Biochemist: The target is a bacterial IPT/TIG domain-containing protein, with this sequence: MDFVLTSGDQAVFNPGFAPAIVVAPAGVLTGSGSATVSGLPVCVQGDEVSVVVTAAYTTPTFPQPGAGILTITGLAPDQVATMSTSGGRPVLLKGSTFQARMQVVAPASNPSSVDTVPVYSGAGTFITSNTVTRAG

The starting antibody Fv, numbered sequentially along each chain, is: VH: QVQLVESGGGVVQPGRSLRLSCAASGFTEIALSNHWVRQAPGKGLEWVAVIYLIGGVKYYADSVKGRFTISRDNSKNTLYLQMNSLRAEDTAVYYCARTTLTFPLFSRGFHIWGQGTMVTVSS VL: DIQMTQSPSTLSASVGDRVTITCRASQSVRDYLAWYQQKPGKAPKLLIYKASNLKSGVPLRFSGSGSGTEFTLTISSLQPDDFATYYCQQTLLGYTFGQGTKVEIK

A model of the two together, with the target as the first chain:
């Protein structure tokens, strides 16, 4: 049991994408479920795919910031309801942590060289305005 | 938009020290990097130093390495350049400049500049 | 160290002329190339970032092109406000300015 995610809820990416450090705004979920909470559509499995966030990053070796695109790559089991659906799809829950990646689109650098790593892995959490409606 | 104002310039003898300041005011975007750039009279632009937001890492041009120190005081929203062992060739207008998180993240272009402060090193 | 060389060092032109300034890097800087305009007694002003992108508010007569080691700044029809010194800058590995190109009235 945990709080149901609704349209407009946030995906917050942790800054640690070791060895990279990431700076980014929160992503915003768009709920596509038929049910609502306080007039907002619920999020269902698959809605997390639309979270796409541009980020700056550095590594200890490459302190001149690069840039990447953050996406959610996997939900924790406690972020997907097992007994609650909307339109035939499991409802998304706040839960613990999701898995994330950053695809590098402009490499970080130092005075001598550029970062050659194409992808960094990390994690994040959801933040919801829903303080009342829970599901399992 | 942030406004940058340099101060601390003046006339000094070789071997002496000066500290330049760059105060930021207005609505402040997050600065990813802060720079000092100098221009000798009648000459081109020369990059001097940078301090980055993430990790506070600093780099210097070879011409000033070991003599100049860049620093920040975040509580005062102020960038500093400590200039020691000044030489005649350090005579220049000193500008501060920055890059920000939101202005084209991929560009690294210096889109915010101060007005400059003059440093003259002469006997 | 990446060295940036501009040509010409000085350019005489009349209002209405098409002006082209070149910038060469000693090694590839990809598209991490900026162009600045500076008028006497003033701070530099960013015109172009990432080789070809005009900064908001810059007149459309300015354009930038190139990648790797060779870059150009073009002013399609020179205006009185465009008499200034122009600098390129690489930002891929460190921060290196070209020596500048002064555009003067003919």
């Amino acid at each position: 049991m945990d709080f149901v995610l609704t349209s407009g809820d946030q995906a917050v990416f942790n800054p640690g994408f070791a060895p990279a450090i990431v700076v980014a705004p929160a992503g915003v979920l768009t709920g596509s479920g038929s049910a609502t909470v306080s007039g907002l559509p619920v999020c269902v499995q698959g809605d997390e795919v639309s979270v796409v966030v541009t980020a700056a990053y550095t590594t200890p070796t490459f302190p001149q910031p690069g840039a990447g695109i953050l996406t959610i790559t996997g939900l924790a089991p406690d972020q997907v309801a097992t007994m609650s659906t909307s339109g035939g799809r499991p409802v998304l829950l706040k839960g613990s942590t999701f898995q994330a990646r950053m695809q590098v689109v402009a490499p970080a650098s130092n005075p001598s060289s550029v970062d050659t790593v194409p992808v960094y892995s990390g994690a994040g959490t959801f933040i919801t305005s829903n303080t009342v409606t829970r599901a399992g | 938009q942030v406004q940058l104002v340099e101060s601390g310039g003046g006339v000094v003898q070789p071997g002496r020290s000066l500290r330049l300041s760059c105060a930021a005011s207005g609505f402040t975007e997050i600065a990813l990097s802060n720079h000092w750039v100098r221009q000798a009279p009648g000459k081109g632009l020369e990059w001097v130093a940078v301090i980055y937001l993430i990790g506070g890492v600093k780099y210097y041009a070879d011409s000033v390495k070991g003599r100049f120190t860049i620093s920040r005081d975040n509580s005062k929203n102020t960038l500093y350049l400590q200039m020691n062992s000044l030489r005649a060739e350090d005579t220049a207008v000193y500008y501060c400049a920055r890059t920000t998180l939101t202005f084209p993240l991929f560009s690294r272009g210096f889109h915010i500049w101060g007005q400059g402060t003059m440093v003259t090193v002469s006997s | 160290d990446i060295q940036m060389t501009q040509s010409p060092s000085t350019l005489s032109a009349s209002v209405g002329d098409r002006v082209t300034i070149t910038c060469r890097a000693s090694q590839s800087v990809r598209d991490y190339l900026a162009w600045y305009q500076q008028k006497p007694g003033k701070a530099p002003k960013l015109l172009i970032y990432k080789a070809s992108n005009l900064k908001s508010g810059v007149p459309l007569r300015f354009s930038g092109s190139g990648s790797g080691t060779e870059f150009t700044l073009t002013i399609s029809s020179l205006q009185p406000d465009d008499f200034a010194t122009y600098y390129c800058q690489q930002t891929l590995l460190g921060y290196t300015f070209g020596q500048g190109t002064k555009v003067e009235i003919k």

Structural biologist: Every structure and binding effect we discuss is computed, not measured.

Biochemist: The first round is VH Y52I+Y59V+L105H. Y52 lies against target P63, Q64 and P65, Y59 against P63 and P111, and L105 against T54 and A55. What happens?

Structural biologist: The combination is predicted to destabilize the complex greatly, and no reliable pose emerges. Removing aromatic rings from the target's prolines may be costly, but no single edit can be blamed. The parent sequence stays.

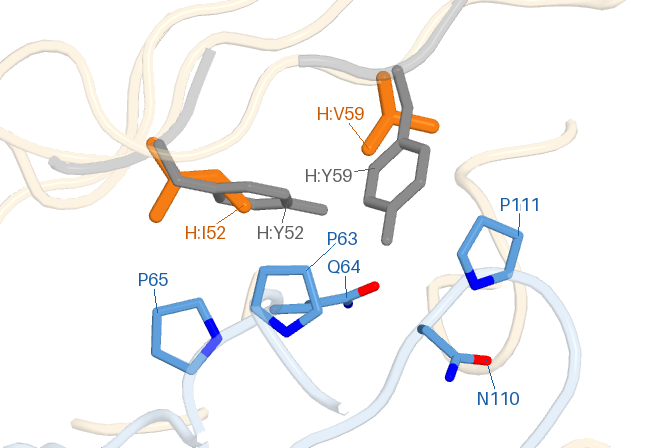
VH Y52I and Y59V laid onto the parent's pose near target P63 to P65 and P111, with old side chains gray, new ones orange and target residues blue. Here and below, any dashes link polar atoms that lie close in one sampled model; the text follows the consensus of the predictions, so the two can differ.

Biochemist: Next is VL T91N in CDR-L3, where the threonine's backbone hydrogen-bonds to target Q64.

Structural biologist: This is predicted to stabilize the complex, so N91 enters the parent sequence. The same backbone bond remains, and the contacts don't explain the gain.

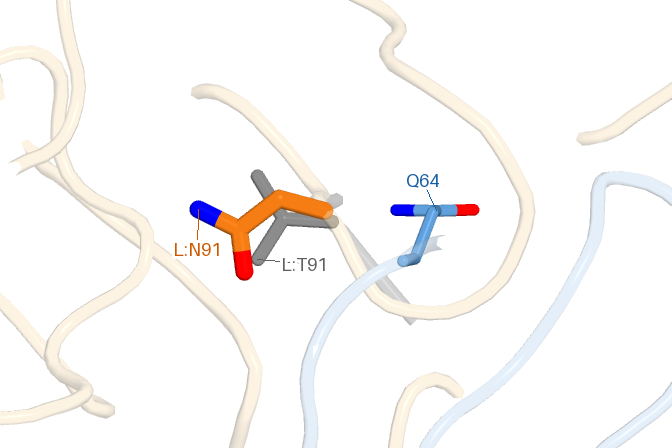
VL T91N beside target Q64.

Biochemist: What about VL Y32F? This CDR-L1 tyrosine hydrogen-bonds to the backbone of target P107.

Structural biologist: Predicted stability hardly changes, and Y32 stays. Phenylalanine lacks the hydroxyl for that bond but rests against target A106 and P107, which suggests the ring alone suffices.

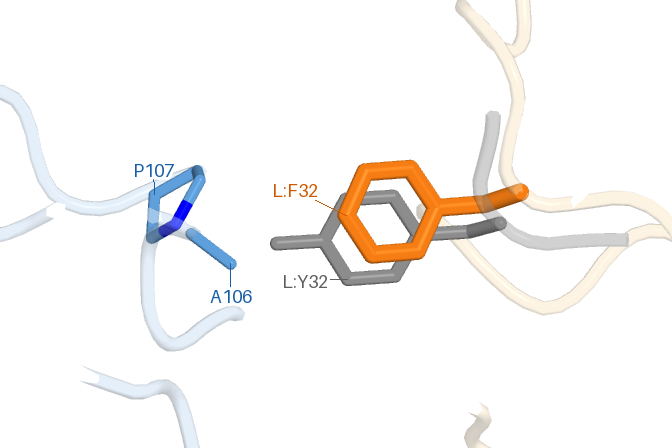
VL Y32F with target A106 and P107.

Biochemist: And VL L93I, where leucine covers target P111, S112 and S113?

Structural biologist: It is predicted to destabilize the complex severely and is dropped. Isoleucine keeps those contacts and adds target V114, but VH R108 loses its hydrogen bonds to target S109 and the P65 backbone. Branching at the beta carbon may shift CDR-L3 and disturb the neighboring polar network.

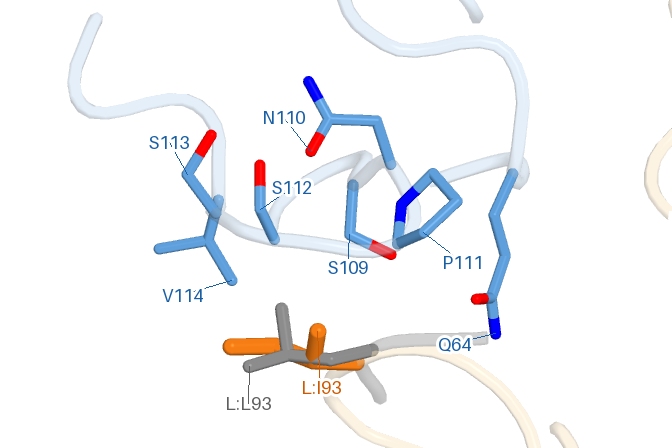
VL L93I along the target loop from S109 to V114, with Q64.

Biochemist: Now VH Y52W+Y59F together with VL Y32G. Y52 contacts target P63 to P65, Y59 contacts P63 and P111, and Y32 bonds to the P107 backbone.

Structural biologist: The prediction is a much less stable complex, so none is kept. VH W52 loses target P63, F59 retains the tyrosine's partners, and VL G32 makes no lasting contact. Despite new contacts elsewhere, VH L101 leaves target V23 and VL Y95 loses a hydrogen bond to target Q64. Deleting the VL ring could matter, as could enlarging VH 52, but their effects can't be separated.

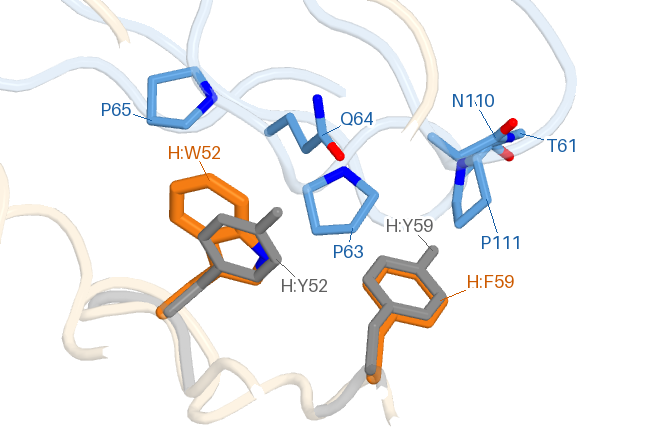
VH Y52W and Y59F near target P63, Q64, P65 and P111.

Biochemist: VL G94V adds a side chain where glycine makes a backbone hydrogen bond to target Q64. How does it fare?

Structural biologist: The complex is predicted to be about as stable as before, and glycine stays. Valine preserves the bond and touches target P111, while VL Y95 stops leaning on target Q64. The gain and loss may cancel.

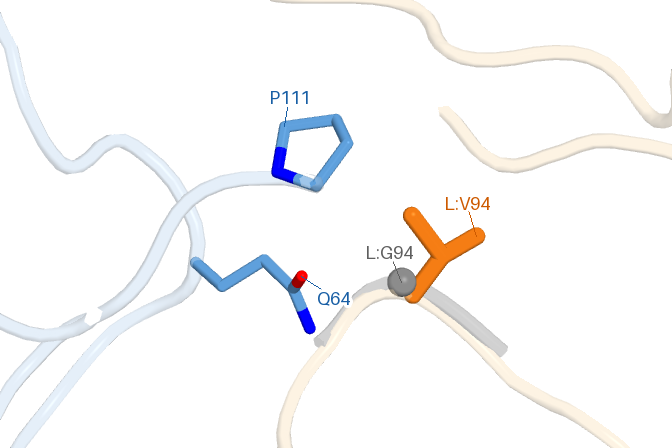
VL G94V with target Q64 and P111.

Biochemist: Then comes VL R30F in CDR-L1. The arginine only grazes target P107 and V114.

Structural biologist: A large destabilization is predicted, and the edit is discarded. The variant has no dependable pose, and the arginine's faint contacts don't account for so much damage.

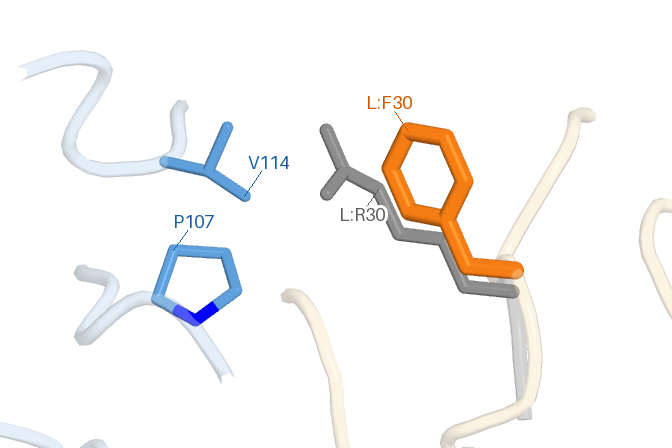
VL R30F near target P107 and V114.

Biochemist: What does VL R30Y do to that same arginine, at the edge of target P107 and V114?

Structural biologist: It is predicted to destabilize the complex too, though less sharply, so R30 remains. Tyrosine finds no stable partner, and VH L101 slips off target V23. Perhaps this rim position suits a flexible, charged side chain better than either ring.

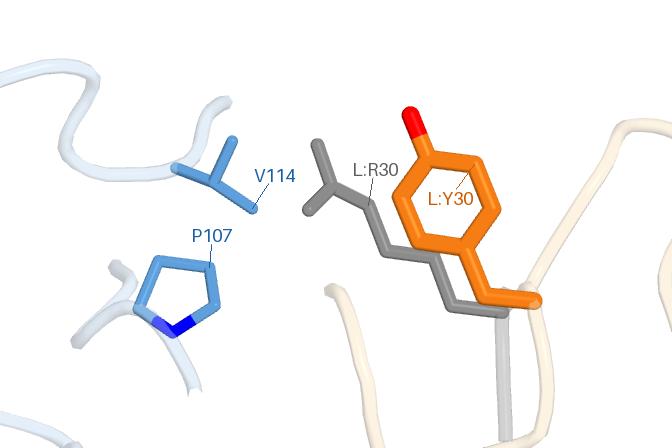
VL R30Y near target P107 and V114.

Biochemist: In CDR-H3, VH L101F replaces a leucine that sits on target V23.

Structural biologist: The edit is predicted to stabilize the complex and joins the parent sequence. Phenylalanine keeps target V23 and also reaches A56. Its broad ring probably bridges these small nonpolar side chains on separate strands.

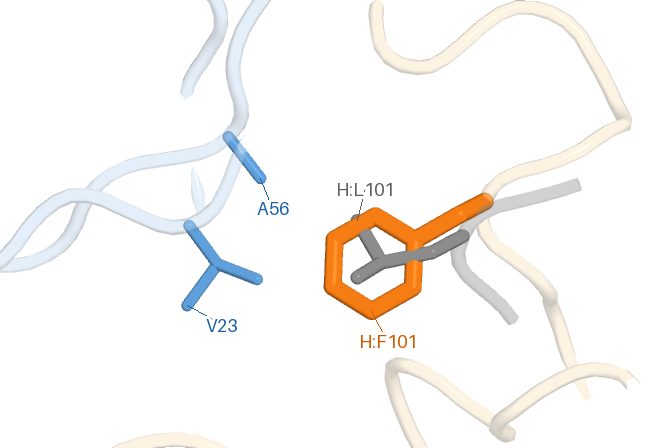
VH L101F with target V23 and A56.

Biochemist: The next round is VH G55V+T100I+F103Y. None of the original residues touches the target consistently.

Structural biologist: Together they are predicted to stabilize the complex, and all are carried forward. VH V55 meets target P63 and Y103 lies on P25 and T54, while I100 has no persistent contact. VH I30, F101 and F106 pick up target V23, A24 and G66, respectively. In exchange, VH L32 leaves target A56, VH I54 leaves T58, and VL Y95 loses its hydrogen bond to Q64. Wider nonpolar coverage is a plausible reason, but the credit belongs to the set.

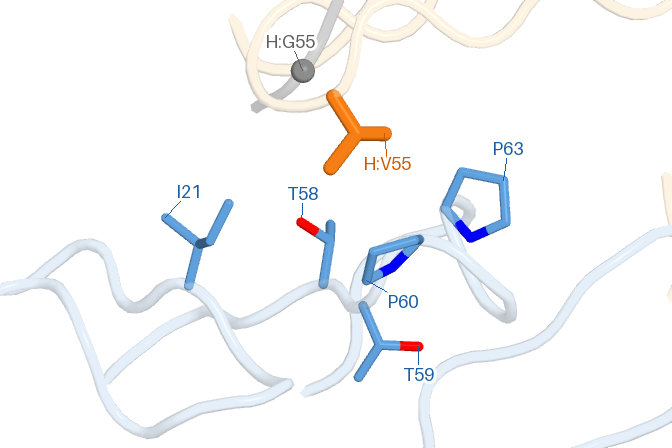
VH G55V near target I21, T58, P60 and P63.

Biochemist: How about VL L93V, shortening the leucine on target P111, S112 and S113?

Structural biologist: Predicted stability falls steeply, and leucine is retained. Valine touches the same residues, but VH F101 abandons target V23, A24 and P25 for T54, and other regained contacts don't compensate. Valine is beta-branched like isoleucine, so that shape may unsettle the fit well beyond this loop.

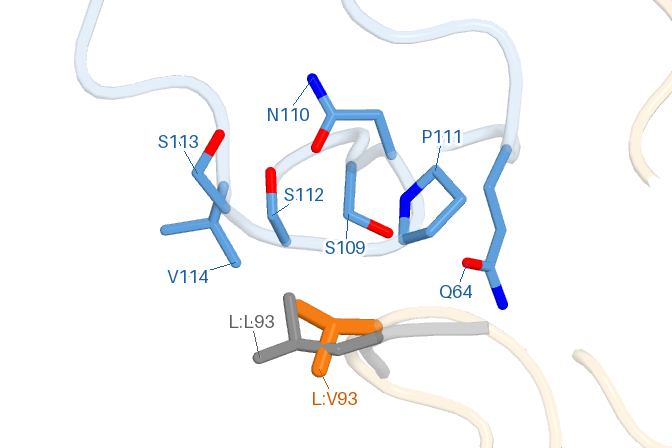
VL L93V beside target S109 to V114 and Q64.

Biochemist: And VL L93W, putting a large ring in place of the leucine on target P111 to S113?

Structural biologist: It is predicted to destabilize the complex, less than isoleucine or valine, and is set aside. Tryptophan holds those contacts and adds target V114, so contacts alone don't explain the loss. It avoids beta branching but may be too bulky.

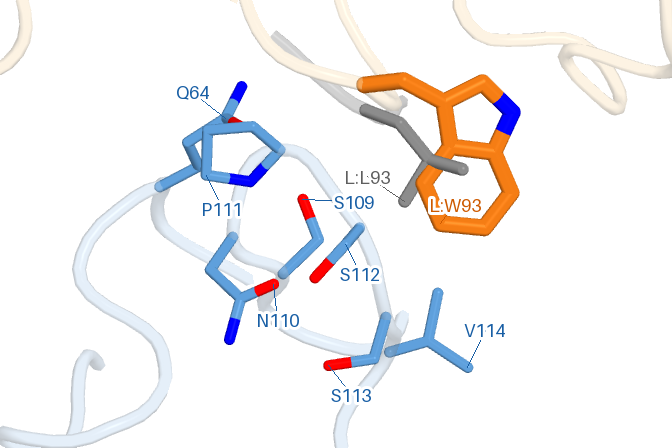
VL L93W beside target S109 to V114 and Q64.

Biochemist: VL G94P changes the glycine whose backbone bonds to target Q64. What follows?

Structural biologist: The complex is predicted to be heavily destabilized, so G94 stays. No trustworthy pose is found. Since valine is tolerated, the trouble is probably specific to proline, which restricts the backbone and has no amide hydrogen to donate.

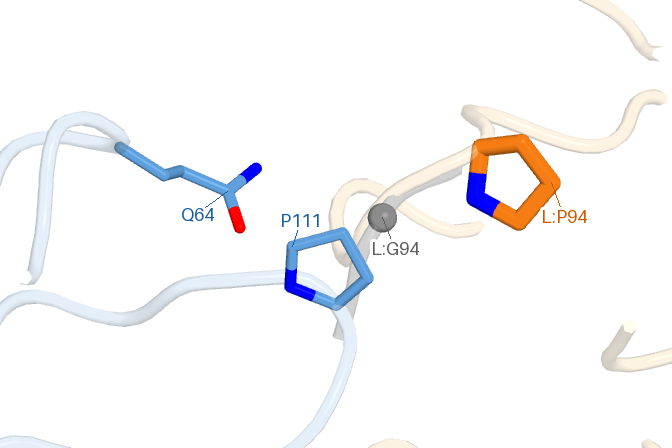
VL G94P near target Q64 and P111.

Biochemist: VH F101L restores the starting residue. In the parent sequence, phenylalanine now spans target V23, A24, P25 and A56.

Structural biologist: The reversal is predicted to destabilize the complex and isn't adopted. Leucine only brushes target V23 and A56, supporting the idea that this patch needs the ring's reach.

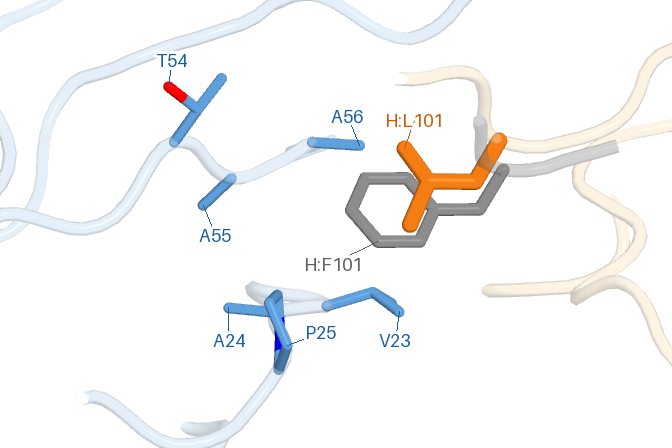
VH F101L with target V23 to P25 and T54 to A56.

Biochemist: What about VH I54S in CDR-H2, where isoleucine rests on target I21?

Structural biologist: That is predicted to destabilize the complex, leaving I54 in place. Serine gives up target I21 and hydrogen-bonds to T58. A bond that competes with water probably can't repay the lost hydrophobic contact.

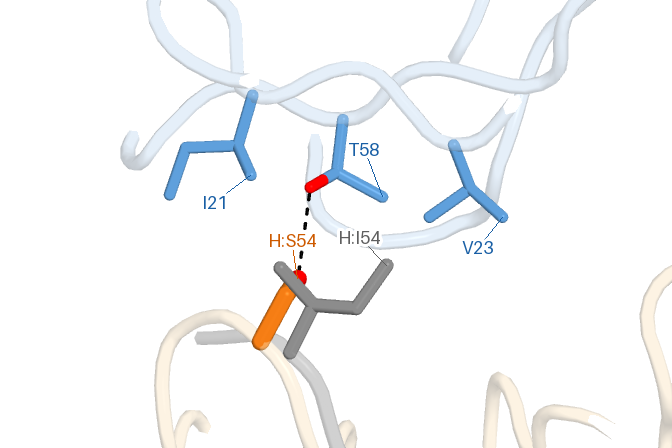
VH I54S with target I21, V23 and T58.

Biochemist: VH F101E puts an acid in place of the ring on target V23, A24, P25 and A56.

Structural biologist: The predicted effect is destabilizing, and phenylalanine stays. Glutamate merely skims target A56, and VH I30 loses target V23. Like leucine, it fails to cover the patch, and these nonpolar side chains offer its charge no partner.

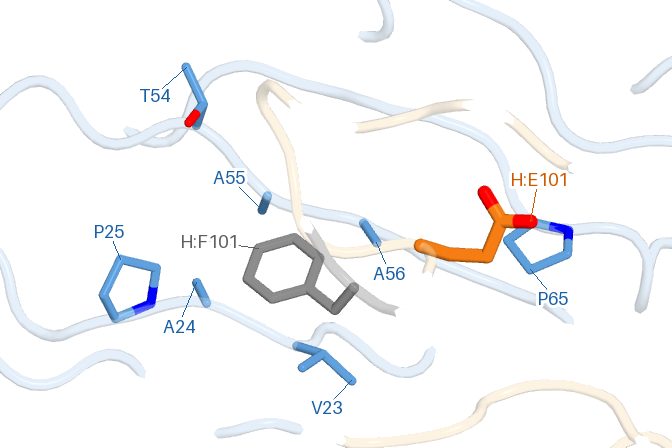
VH F101E with target V23 to P25, T54 to A56 and P65.

Biochemist: And VH L32D in CDR-H1, where leucine touches target P65?

Structural biologist: Predicted stability is essentially unchanged, so the parent sequence keeps leucine. Aspartate makes no sustained contact. VH F101 moves from target V23, A24 and P25 to P65 and G66, and VH F106 gains target T54. That rearrangement may make up for the missing leucine.

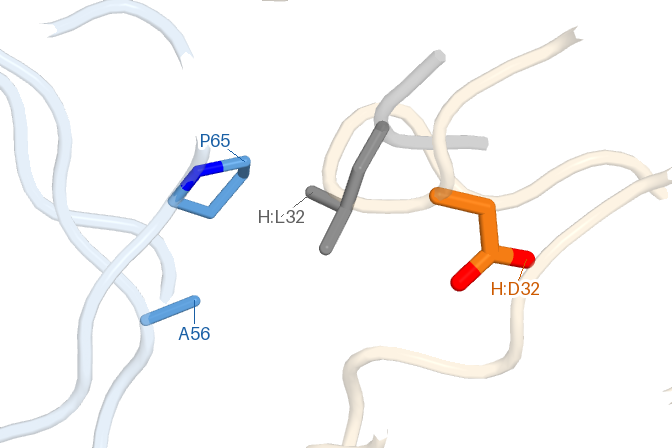
VH L32D near target A56 and P65.

Biochemist: Which design comes out best overall?

Structural biologist: The one carrying VH G55V+T100I+L101F+F103Y and VL T91N. Its interface is modelled with confidence, and its complex is predicted to be far more stable than the starting one. Its sequence is: VH: QVQLVESGGGVVQPGRSLRLSCAASGFTEIALSNHWVRQAPGKGLEWVAVIYLIVGVKYYADSVKGRFTISRDNSKNTLYLQMNSLRAEDTAVYYCARTIFTYPLFSRGFHIWGQGTMVTVSS VL: DIQMTQSPSTLSASVGDRVTITCRASQSVRDYLAWYQQKPGKAPKLLIYKASNLKSGVPLRFSGSGSGTEFTLTISSLQPDDFATYYCQQNLLGYTFGQGTKVEIK

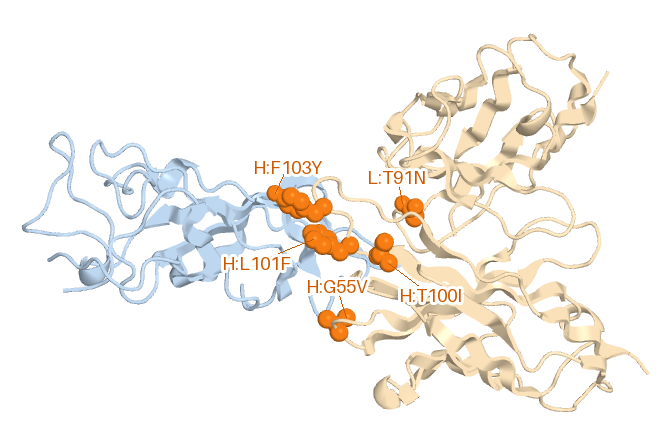
The whole final complex, with the target pale blue, the binder pale orange and side chains that differ from the start as orange spheres.

Biochemist: So what does this target want from a binder?

Structural biologist: The predictions favor broad nonpolar coverage around a hydrogen-bonded center. They favor phenylalanine at VH 101 over target V23 to P25 and A56, and a hydrophobic residue at VH 54 against target I21. In the best model, VH Y52, V55, V57 and Y59 surround target P63, VH Y103 covers target P25 and T54, and VH F106 covers target P65 to A67 and A106, though none is tested alone.

At the center, target Q64 bonds to the backbones of VL N91 and G94, with asparagine favored over threonine at 91. VH R108 bonds to target S109 and the backbones of Q64, P65 and P107. Beside this network, the predictions favor leucine at VL 93 and arginine at VL 30, and accept tyrosine or phenylalanine at VL 32.

They disfavor beta-branched or very bulky residues at VL 93, proline at VL 94, phenylalanine or tyrosine at VL 30, serine at VH 54, and leucine or glutamate at VH 101. An added contact or hydrogen bond doesn't by itself bring a predicted gain, so judge each edit by what the rest of the interface keeps.